# Nanobody designs against the anti-adapter protein IraM

The target is IraM from Enterobacteriaceae: MEWKVVETIASPESGTIFCKVETQYGLNYILWLKGDYYVRTGEIITTSNRGILINDRRRRVWIAQAMPFTSIGWMGFKQKNACPRQPARDGSSVHG

The starting nanobody, numbered sequentially along its chain: QVQLVESGGGSVQAGGSLRLSCAASGKTSTLRMLGWFRQAPGKEREGVAALLRVFGLTYYADSVKGRFTVSLDNAKNTVYLQMNSLKPEDTALYYCAAARLIGGGFFGPEDYDYWGQGTQVTVSA

The two are predicted to dock like this:
Amino acid sequence: MEWKVVETIASPESGTIFCKVETQYGLNYILWLKGDYYVRTGEIITTSNRGILINDRRRRVWIAQAMPFTSIGWMGFKQKNACPRQPARDGSSVHG
Amino acid sequence: QVQLVESGGGSVQAGGSLRLSCAASGKTSTLRMLGWFRQAPGKEREGVAALLRVFGLTYYADSVKGRFTVSLDNAKNTVYLQMNSLKPEDTALYYCAAARLIGGGFFGPEDYDYWGQGTQVTVSA
Repeated sequence: MEWKVVETIASPESGTIFCKVETQYGLNYILWLKGDYYVRTGEIITTSNRGILINDRRRRVWIAQAMPFTSIGWMGFKQKNACPRQPARDGSSVHG
Repeated sequence: QVQLVESGGGSVQAGGSLRLSCAASGKTSTLRMLGWFRQAPGKEREGVAALLRVFGLTYYADSVKGRFTVSLDNAKNTVYLQMNSLKPEDTALYYCAAARLIGGGFFGPEDYDYWGQGTQVTVSA
């Protein structure tokens, strides 16, 4: 199985990287990754009898959860885990 | 937490078939990876089959590929190993294993949190 990483969201609070991935069959998932490797957009996650490889290399990465992709679910992860913004002098950033 | 109980082992002649079952109980919803391992006398425990639960993806050791099939019945929380075209070298104690994380190796015993007691499979020439 090959998963192309389309987008990632880091969650420092939980030590998790959420990955929106596409399969070669057009199916989309959200993967919850743990470990020491920050997976980047454009990388290929493969699974085989050799285990999990990222761009054909073994990395210290584990899948803690996986779910079918939904736009609402992904938006929720993005809002909860958005990169911190510096408060603007003349306004504030609001995420809803 | 989680308990695993294997059944279905026994004796069979070479070329025969057996189906192993592994009933899981407890907090089974936390399990993401399910595996079958085996250990022959005097040998190290080796991975045989793995199932990545949410994906339904299955992986096999080269020695059993095409002969063994792992499957899961979510409603019964039961993992199966269908073993066809059995050979004397398949003789071993077979263990069911489960993990909360999908590990990088799939066949590394260190990646599994819970283990069954094992069920004996004996294949005579």

All structures and binding outcomes here are computed predictions, not measurements.

## Design 1: asparagine in place of Phe55

With asparagine in place of the binder's Phe55, the design looks like a large step backward in predicted binding. Phe55, in CDR2, rests against the target's Trp3, Leu31 and Ala66, whereas the variant has no reliable pose. A small polar amide is probably a poor cover for this hydrophobic patch. The starting nanobody remains the running best.

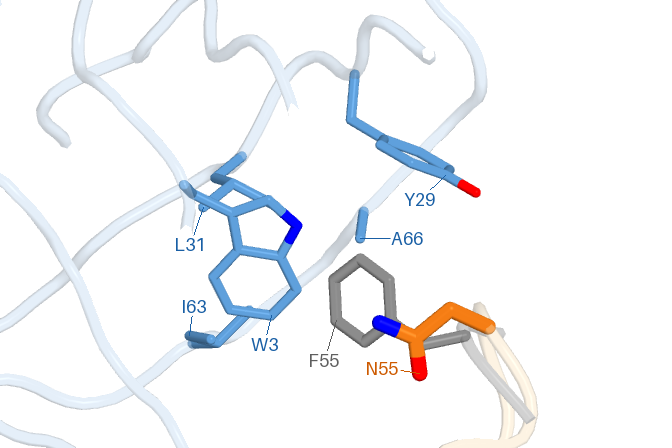
Asparagine in place of Phe55, overlaid on the earlier pose near target Trp3, Leu31 and Ala66, with the old side chain gray, the new one orange and target residues blue. The close-ups each come from a single predicted structure, whose polar contacts are dashed; the discussion ignores those that don't recur across predictions.

## Design 2: methionine in place of Ile102

Relative to the running best, methionine in place of Ile102 is predicted to strongly disfavor complex formation. This CDR3 isoleucine lies against the target's Ile63, and their backbones share a hydrogen bond. The variant cannot be placed with confidence, perhaps because methionine lacks the β-branching that favors an extended backbone.

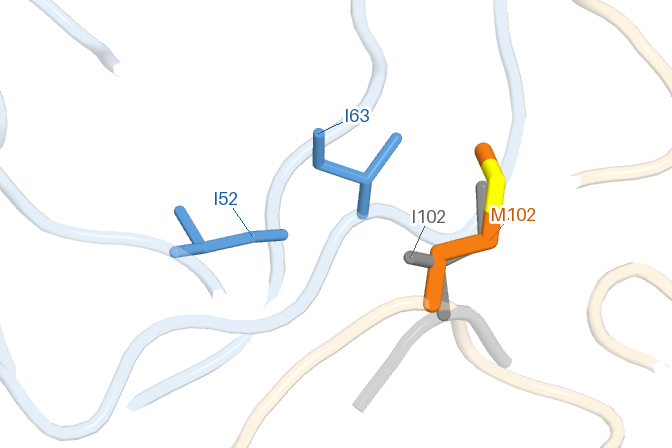
Methionine in place of Ile102, with target Ile52 and Ile63.

## Design 3: Tyr55, Ser101, Thr103 and Leu106

With tyrosine in place of Phe55, serine in place of Leu101, threonine in place of Gly103 and leucine in place of Phe106, predicted binding is much weaker. No dependable pose emerges. In CDR3, Leu101 originally covers target Trp62 and Ala64, while Phe106 meets target Thr47, Gly51 and Ile52. Shrinking both may sacrifice nonpolar contact, though no edit is isolated.

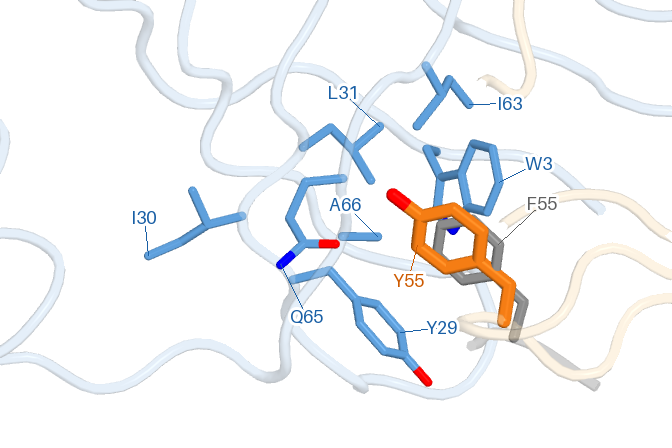
Tyrosine in place of Phe55, overlaid on the earlier pose near target Trp3, Leu31 and Ala66.

## Design 4: Met55, Trp57, Leu104 and Val106

Modelled with methionine in place of Phe55, tryptophan in place of Leu57, leucine in place of Gly104 and valine in place of Phe106, the variant binds far less favorably than the running best. Its placement is uncertain. Besides removing two aromatic rings, the edits add bulk at Leu57, which touches target Met1, and at Gly104, whose backbone bonds to that of target Ile52. Any could be responsible.

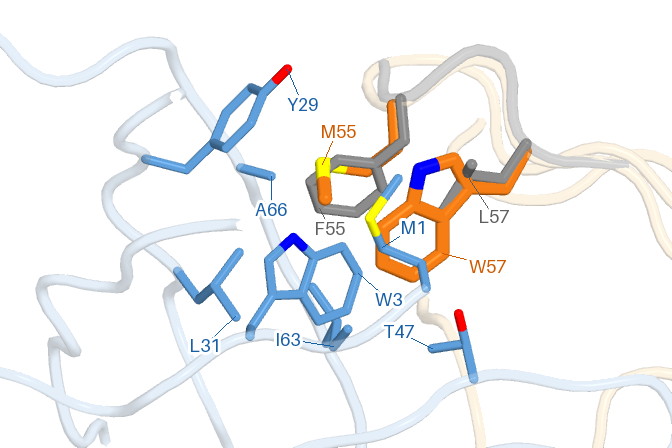
Methionine in place of Phe55 and tryptophan in place of Leu57, overlaid on the earlier pose near target Met1, Trp3 and Leu31.

## Design 5: proline in place of Gly104

Proline in place of Gly104 yields a binder predicted to be much tighter than the running best. The backbone hydrogen bond to target Ile52 survives, and the ring adds contact with target Trp62. The binder's Arg32, in CDR1, also settles against target Ala64. Proline plausibly holds CDR3 in a suitable shape while offering a nonpolar face to the indole. This design becomes the running best.

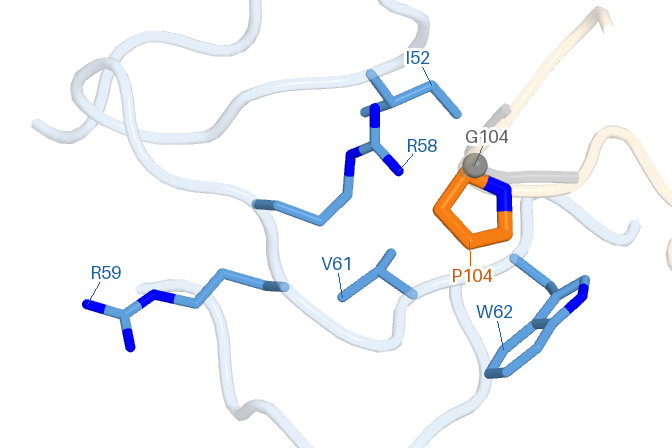
Proline in place of Gly104, with target Ile52 and Trp62.

## Design 6: Gly59, Pro101, Pro105 and Leu107

Glycine in place of Tyr59, proline in place of both Leu101 and Gly105, and leucine in place of Phe107 together look like a major setback for predicted binding. The complex has no trustworthy pose. In the running best, CDR2's Tyr59 hydrogen-bonds to target Thr47 and lies along Thr47, Ser48 and Asn49, with the binder's Phe107 also against Asn49. Losing these rings may matter, as may the added backbone constraints.

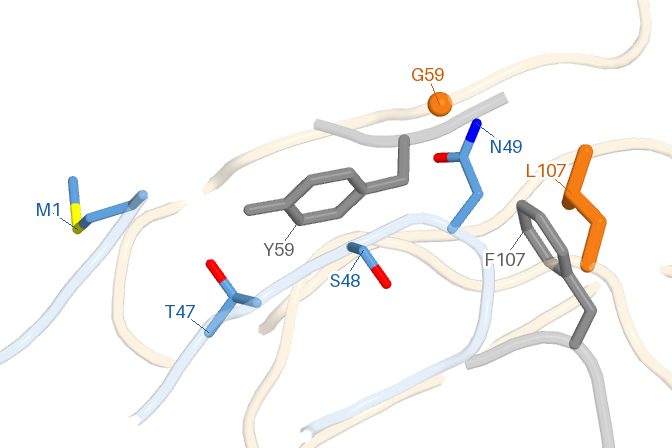
Glycine in place of Tyr59 and leucine in place of Phe107, with target Thr47, Ser48 and Asn49.

## Design 7: Leu59 and Arg106

Compared with the running best, leucine in place of Tyr59 with arginine in place of Phe106 is expected to make complex formation far less favorable. No pose is convincing. Both original rings contact target Thr47 and Ser48. Leucine cannot supply tyrosine's side-chain hydrogen bonding, and arginine brings charge toward the target's nonpolar Ile52, so either edit could be costly.

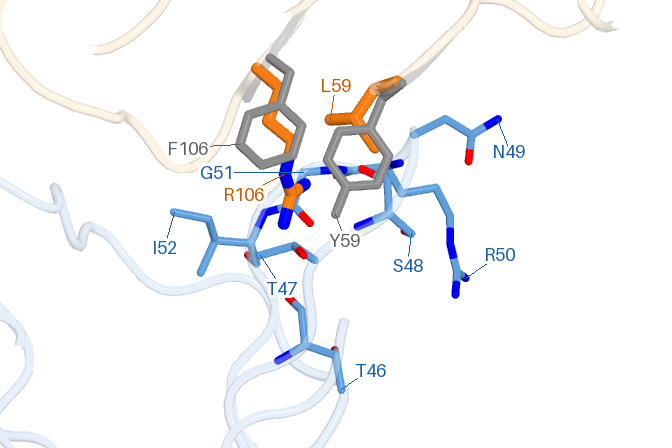
Leucine in place of Tyr59 and arginine in place of Phe106, overlaid on the earlier pose near target Thr47, Ser48 and Ile52.

## Design 8: Ile54, Arg101, Leu104 and Asp108

Computed binding is much weaker with isoleucine in place of Val54, arginine in place of Leu101, leucine in place of Pro104 and aspartate in place of Gly108. The variant lacks a credible pose. Val54 originally touches target Ala66, while Gly108 has no stable contact. Replacing both Leu101 and Pro104, which lie against target Trp62, is a plausible but untested cause.

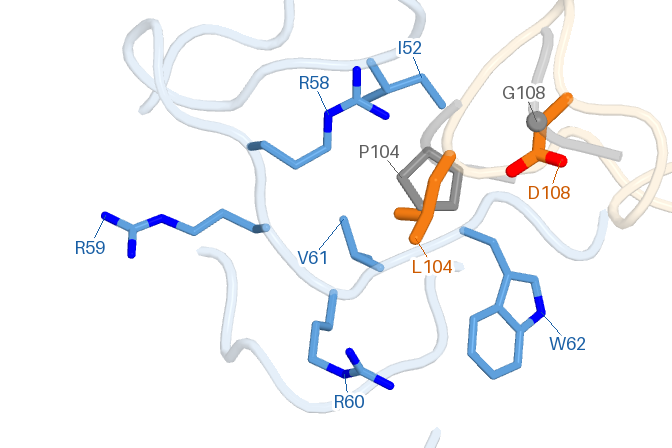
Leucine in place of Pro104 and aspartate in place of Gly108, with target Ile52, Arg58 and Trp62.

## Design 9: isoleucine in place of Gly103

In the modelled complex, isoleucine in place of Gly103 makes binding far less favorable than in the running best. Gly103 only grazes target Ile52, Val61 and Trp62, yet this edit alone leaves no reliable pose. Sitting between two residues that bond to the target's backbone, the position may need glycine's small size or conformational freedom.

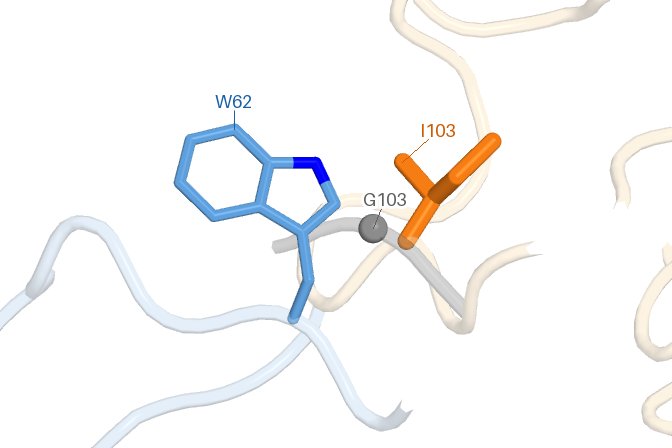
Isoleucine in place of Gly103, overlaid on the earlier pose near target Trp62.

## Design 10: Gln55 and Lys107

Glutamine in place of Phe55 with lysine in place of Phe107 gives a predicted binder much looser than the running best. It cannot be confidently positioned. Phe55 here contacts target Tyr29 as well as Trp3, Leu31 and Ala66, and Phe107 contacts target Asn49. The result echoes the earlier amide at position 55, although the lysine may contribute.

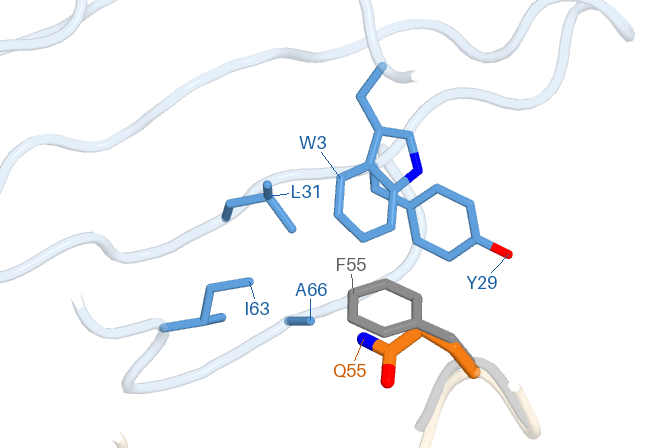
Glutamine in place of Phe55, overlaid on the earlier pose near target Trp3, Tyr29, Leu31 and Ala66.

## Design 11: tyrosine in place of Pro104

Tyrosine in place of Pro104 looks like a substantial step backward in predicted binding. It preserves the backbone bond to target Ile52 and the contact with Trp62, and it even adds packing and a hydrogen bond from its backbone to target Arg58. These contacts do not explain the decline; the loss of proline's rigidity might.

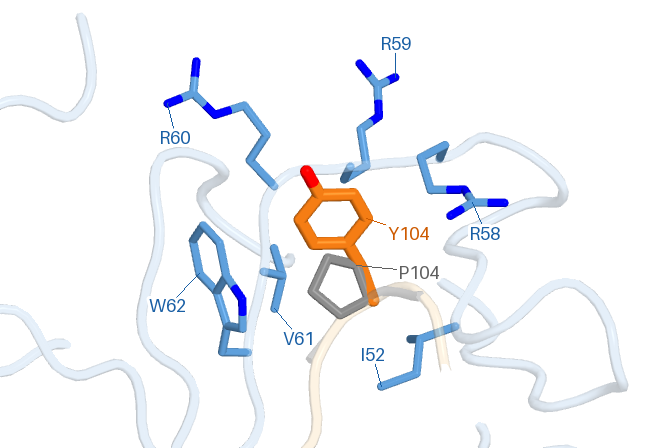
Tyrosine in place of Pro104, with target Ile52, Arg58 and Trp62.

## Design 12: alanine in place of Pro104

Relative to the running best, alanine in place of Pro104 strongly disfavors the modelled complex. The backbone bond to target Ile52 persists, but the contact with Trp62 disappears, as does the packing of binder Arg32 on target Ala64. Taken with tyrosine, this suggests that proline's particular shape and constraint matter more than simply having a side chain.

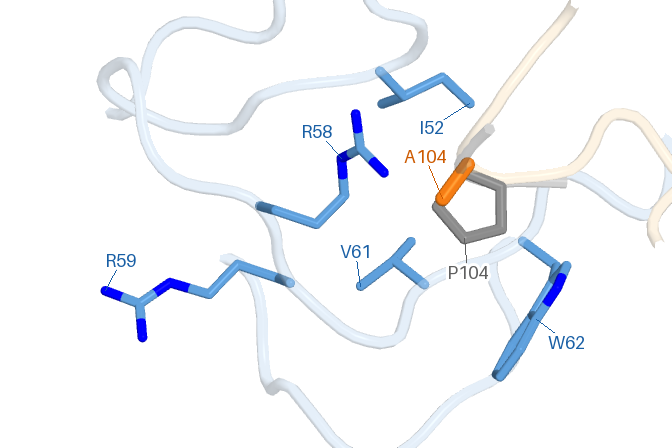
Alanine in place of Pro104, with target Ile52 and Trp62.

## Design 13: Lys100 and Glu111

With lysine in place of Arg100 and glutamate in place of Asp111, predicted binding is stronger. Both CDR3 edits conserve charge. Glu111 keeps aspartate's hydrogen bond to target Trp62, while Lys100 gives up a faint contact with target Ala64. Binder Arg32 loses its packing on Ala64 and its hydrogen bond to target Gln65, so the contacts do not account for the gain. Both edits carry forward in the running best.

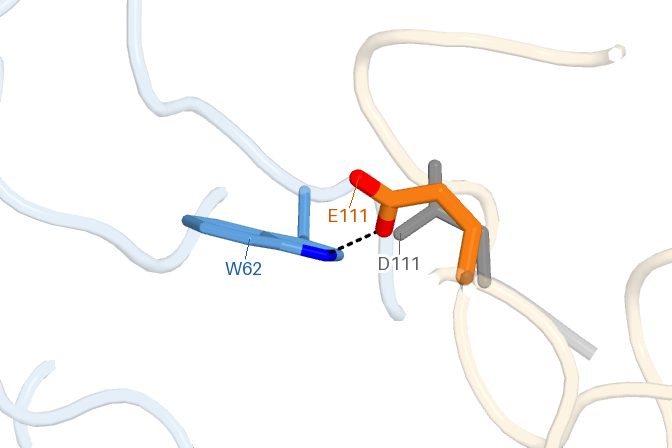
Glutamate in place of Asp111, with target Trp62.

## Design 14: Met55 and Tyr103

Modelled with methionine in place of Phe55 and tyrosine in place of Gly103, the variant binds much less favorably than the running best. Met55 keeps target Trp3 and reaches Met1 and Tyr29, but leaves Leu31 and Ala66. Tyr103 lies against target Trp62, while binder Pro104 and Glu111 lose their contacts with it. The tyrosine may crowd them out, though the two edits' effects cannot be separated.

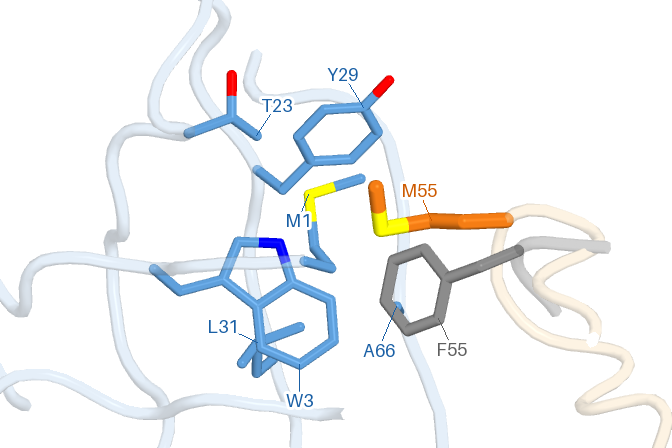
Methionine in place of Phe55, with target Met1, Trp3, Tyr29, Leu31 and Ala66.

## Design 15: Leu55, Val103, Pro105 and Leu111

Leucine in place of both Phe55 and Glu111, valine in place of Gly103 and proline in place of Gly105 produce a binder expected to be far looser than the running best. No dependable pose is found. The edits remove the ring against target Trp3 and the side chain that hydrogen-bonds to target Trp62. Valine also resembles the isoleucine already tried at position 103, leaving several possible causes.

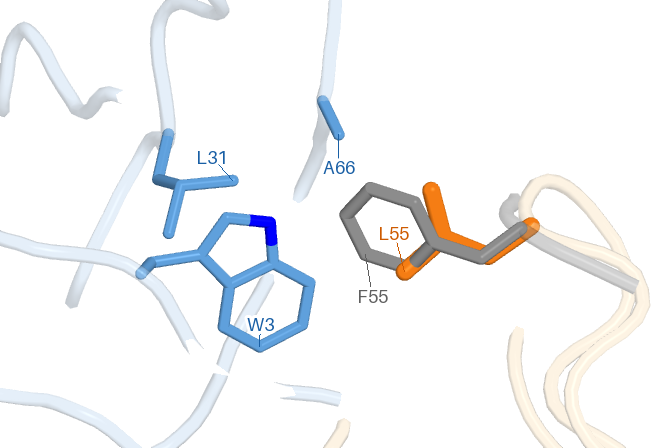
Leucine in place of Phe55, overlaid on the earlier pose near target Trp3, Leu31 and Ala66.

## Design 16: Phe29, Met101, Asp108 and His111

Phenylalanine in place of Ser29, methionine in place of Leu101, aspartate in place of Gly108 and histidine in place of Glu111 together look like an improvement in predicted binding. Met101 retains leucine's nonpolar contacts with target Trp62 and Ala64. Asp108 brushes target Arg58, possibly with some charge attraction, and binder Arg32 regains its hydrogen bond to target Gln65. His111 only grazes Trp62 instead of bonding to it, and CDR1's Phe29 makes no lasting contact. No single edit can be credited, and all four enter the running best.

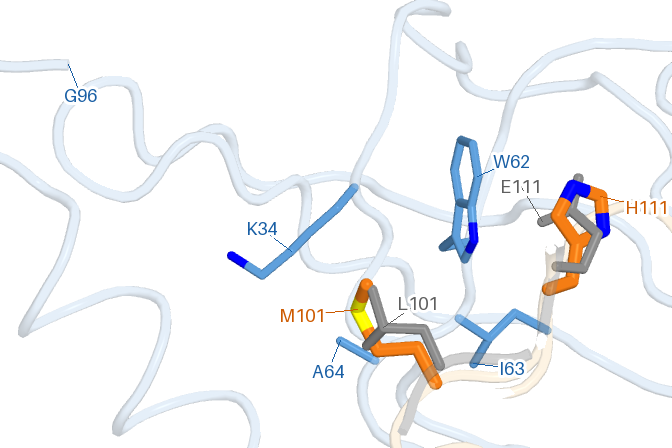
Methionine in place of Leu101 and histidine in place of Glu111, with target Trp62 and Ala64.

## Design 17: lysine in place of Phe55

Against the running best, lysine in place of Phe55 is predicted to greatly disfavor complex formation. The ring's contacts with target Trp3, Leu31 and Ala66 give way to an uncertain pose. A flexible, charged side chain probably suits this nonpolar surface poorly.

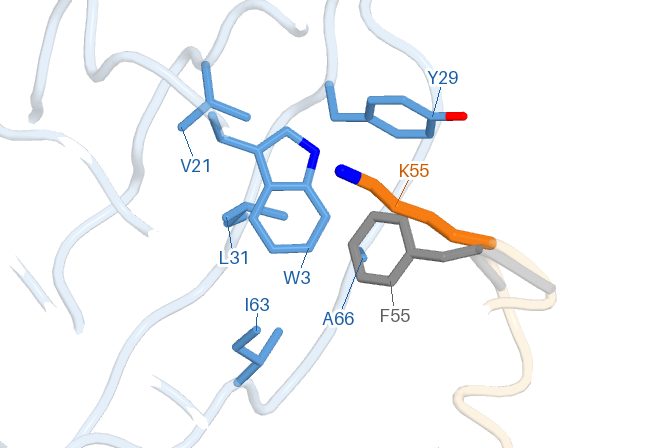
Lysine in place of Phe55, overlaid on the earlier pose near target Trp3, Leu31 and Ala66.

## Design 18: Lys32, Lys104, Leu105 and Tyr107

Predicted binding is much weaker with lysine in place of both Arg32 and Pro104, leucine in place of Gly105 and tyrosine in place of Phe107. The variant has no convincing placement. Arg32 hydrogen-bonds to target Gln65 and the Ala64 backbone, an arrangement lysine may struggle to match. Losing Pro104 could also suffice, judging from the single edits there.

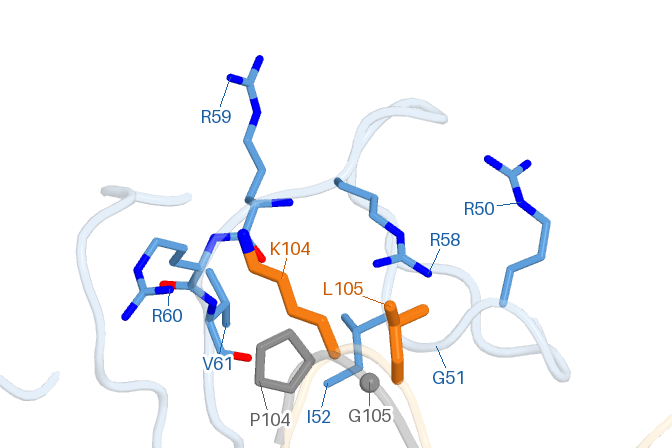
Lysine in place of Pro104 and leucine in place of Gly105, overlaid on the earlier pose near target Gly51, Ile52 and Arg58.

## Design 19: Arg100, Asp101, Lys110 and Glu111

Modelled with arginine in place of Lys100, aspartate in place of Met101, lysine in place of Glu110 and glutamate in place of His111, the variant binds far less favorably than the running best. The pose shifts, and none of the new residues holds a target contact. Binder Arg32 loses its bond to target Gln65, and Ile102 its packing on target Ile63. Placing a charge where methionine covered target Trp62 and Ala64 is a plausible cause, but is not isolated.

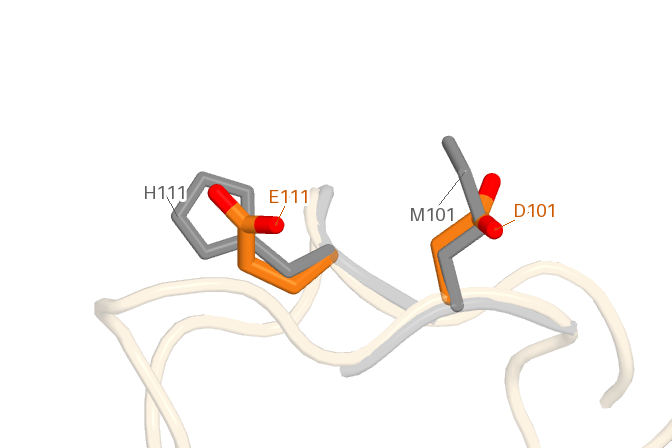
Aspartate in place of Met101 and glutamate in place of His111, with the earlier binder overlaid on the new pose and no target residue close enough to draw.

## The overall best and what IraM favors

Design 16 is the overall best, with a confidently modelled interface and much stronger predicted binding than the start. It carries Phe29, Lys100, Met101, Pro104, Asp108 and His111.

Its sequence is: QVQLVESGGGSVQAGGSLRLSCAASGKTFTLRMLGWFRQAPGKEREGVAALLRVFGLTYYADSVKGRFTVSLDNAKNTVYLQMNSLKPEDTALYYCAAAKMIGPGFFDPEHYDYWGQGTQVTVSA

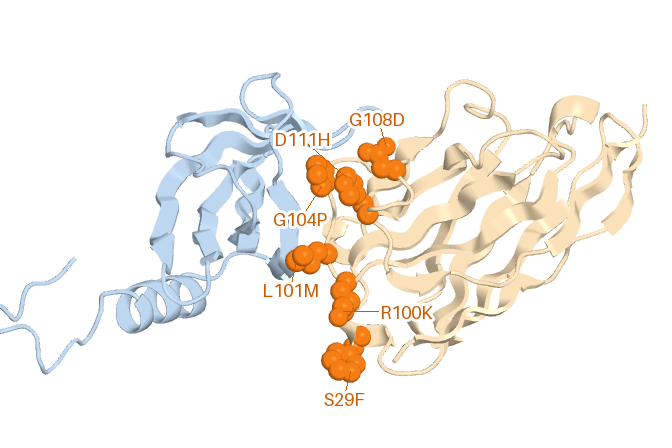
The final complex, with the target pale blue, the binder pale orange and side chains that differ from the start as orange spheres.

The predictions favor a CDR3 that bonds backbone to backbone with the target, through Ile102 to target Ile63 and Pro104 to target Ile52. Single edits support β-branched isoleucine at binder position 102, glycine at 103 and proline at 104. Leucine or methionine at 101 provides nonpolar cover for target Trp62 and Ala64.

In CDR2, they favor phenylalanine at 55 against target Trp3, Leu31 and Ala66, flanked by the binder's nonpolar Val54 and Leu57. The binder's aromatic Tyr59, Phe106 and Phe107 cover the target from Thr47 to Ile52, with hydrogen bonds from Tyr59 to target Thr47 and framework Asp62 to target Asn49. Binder Arg32 bonds to target Ala64 and Gln65. Support for keeping these residues, apart from Phe55, rests on contacts and combined edits.

The predictions argue against polar or charged residues at binder position 55, bulk at 103, replacing Ile102 or Pro104 and, less certainly, charge at 101. Peripheral positions 29, 100, 108 and 111 appear more open to change.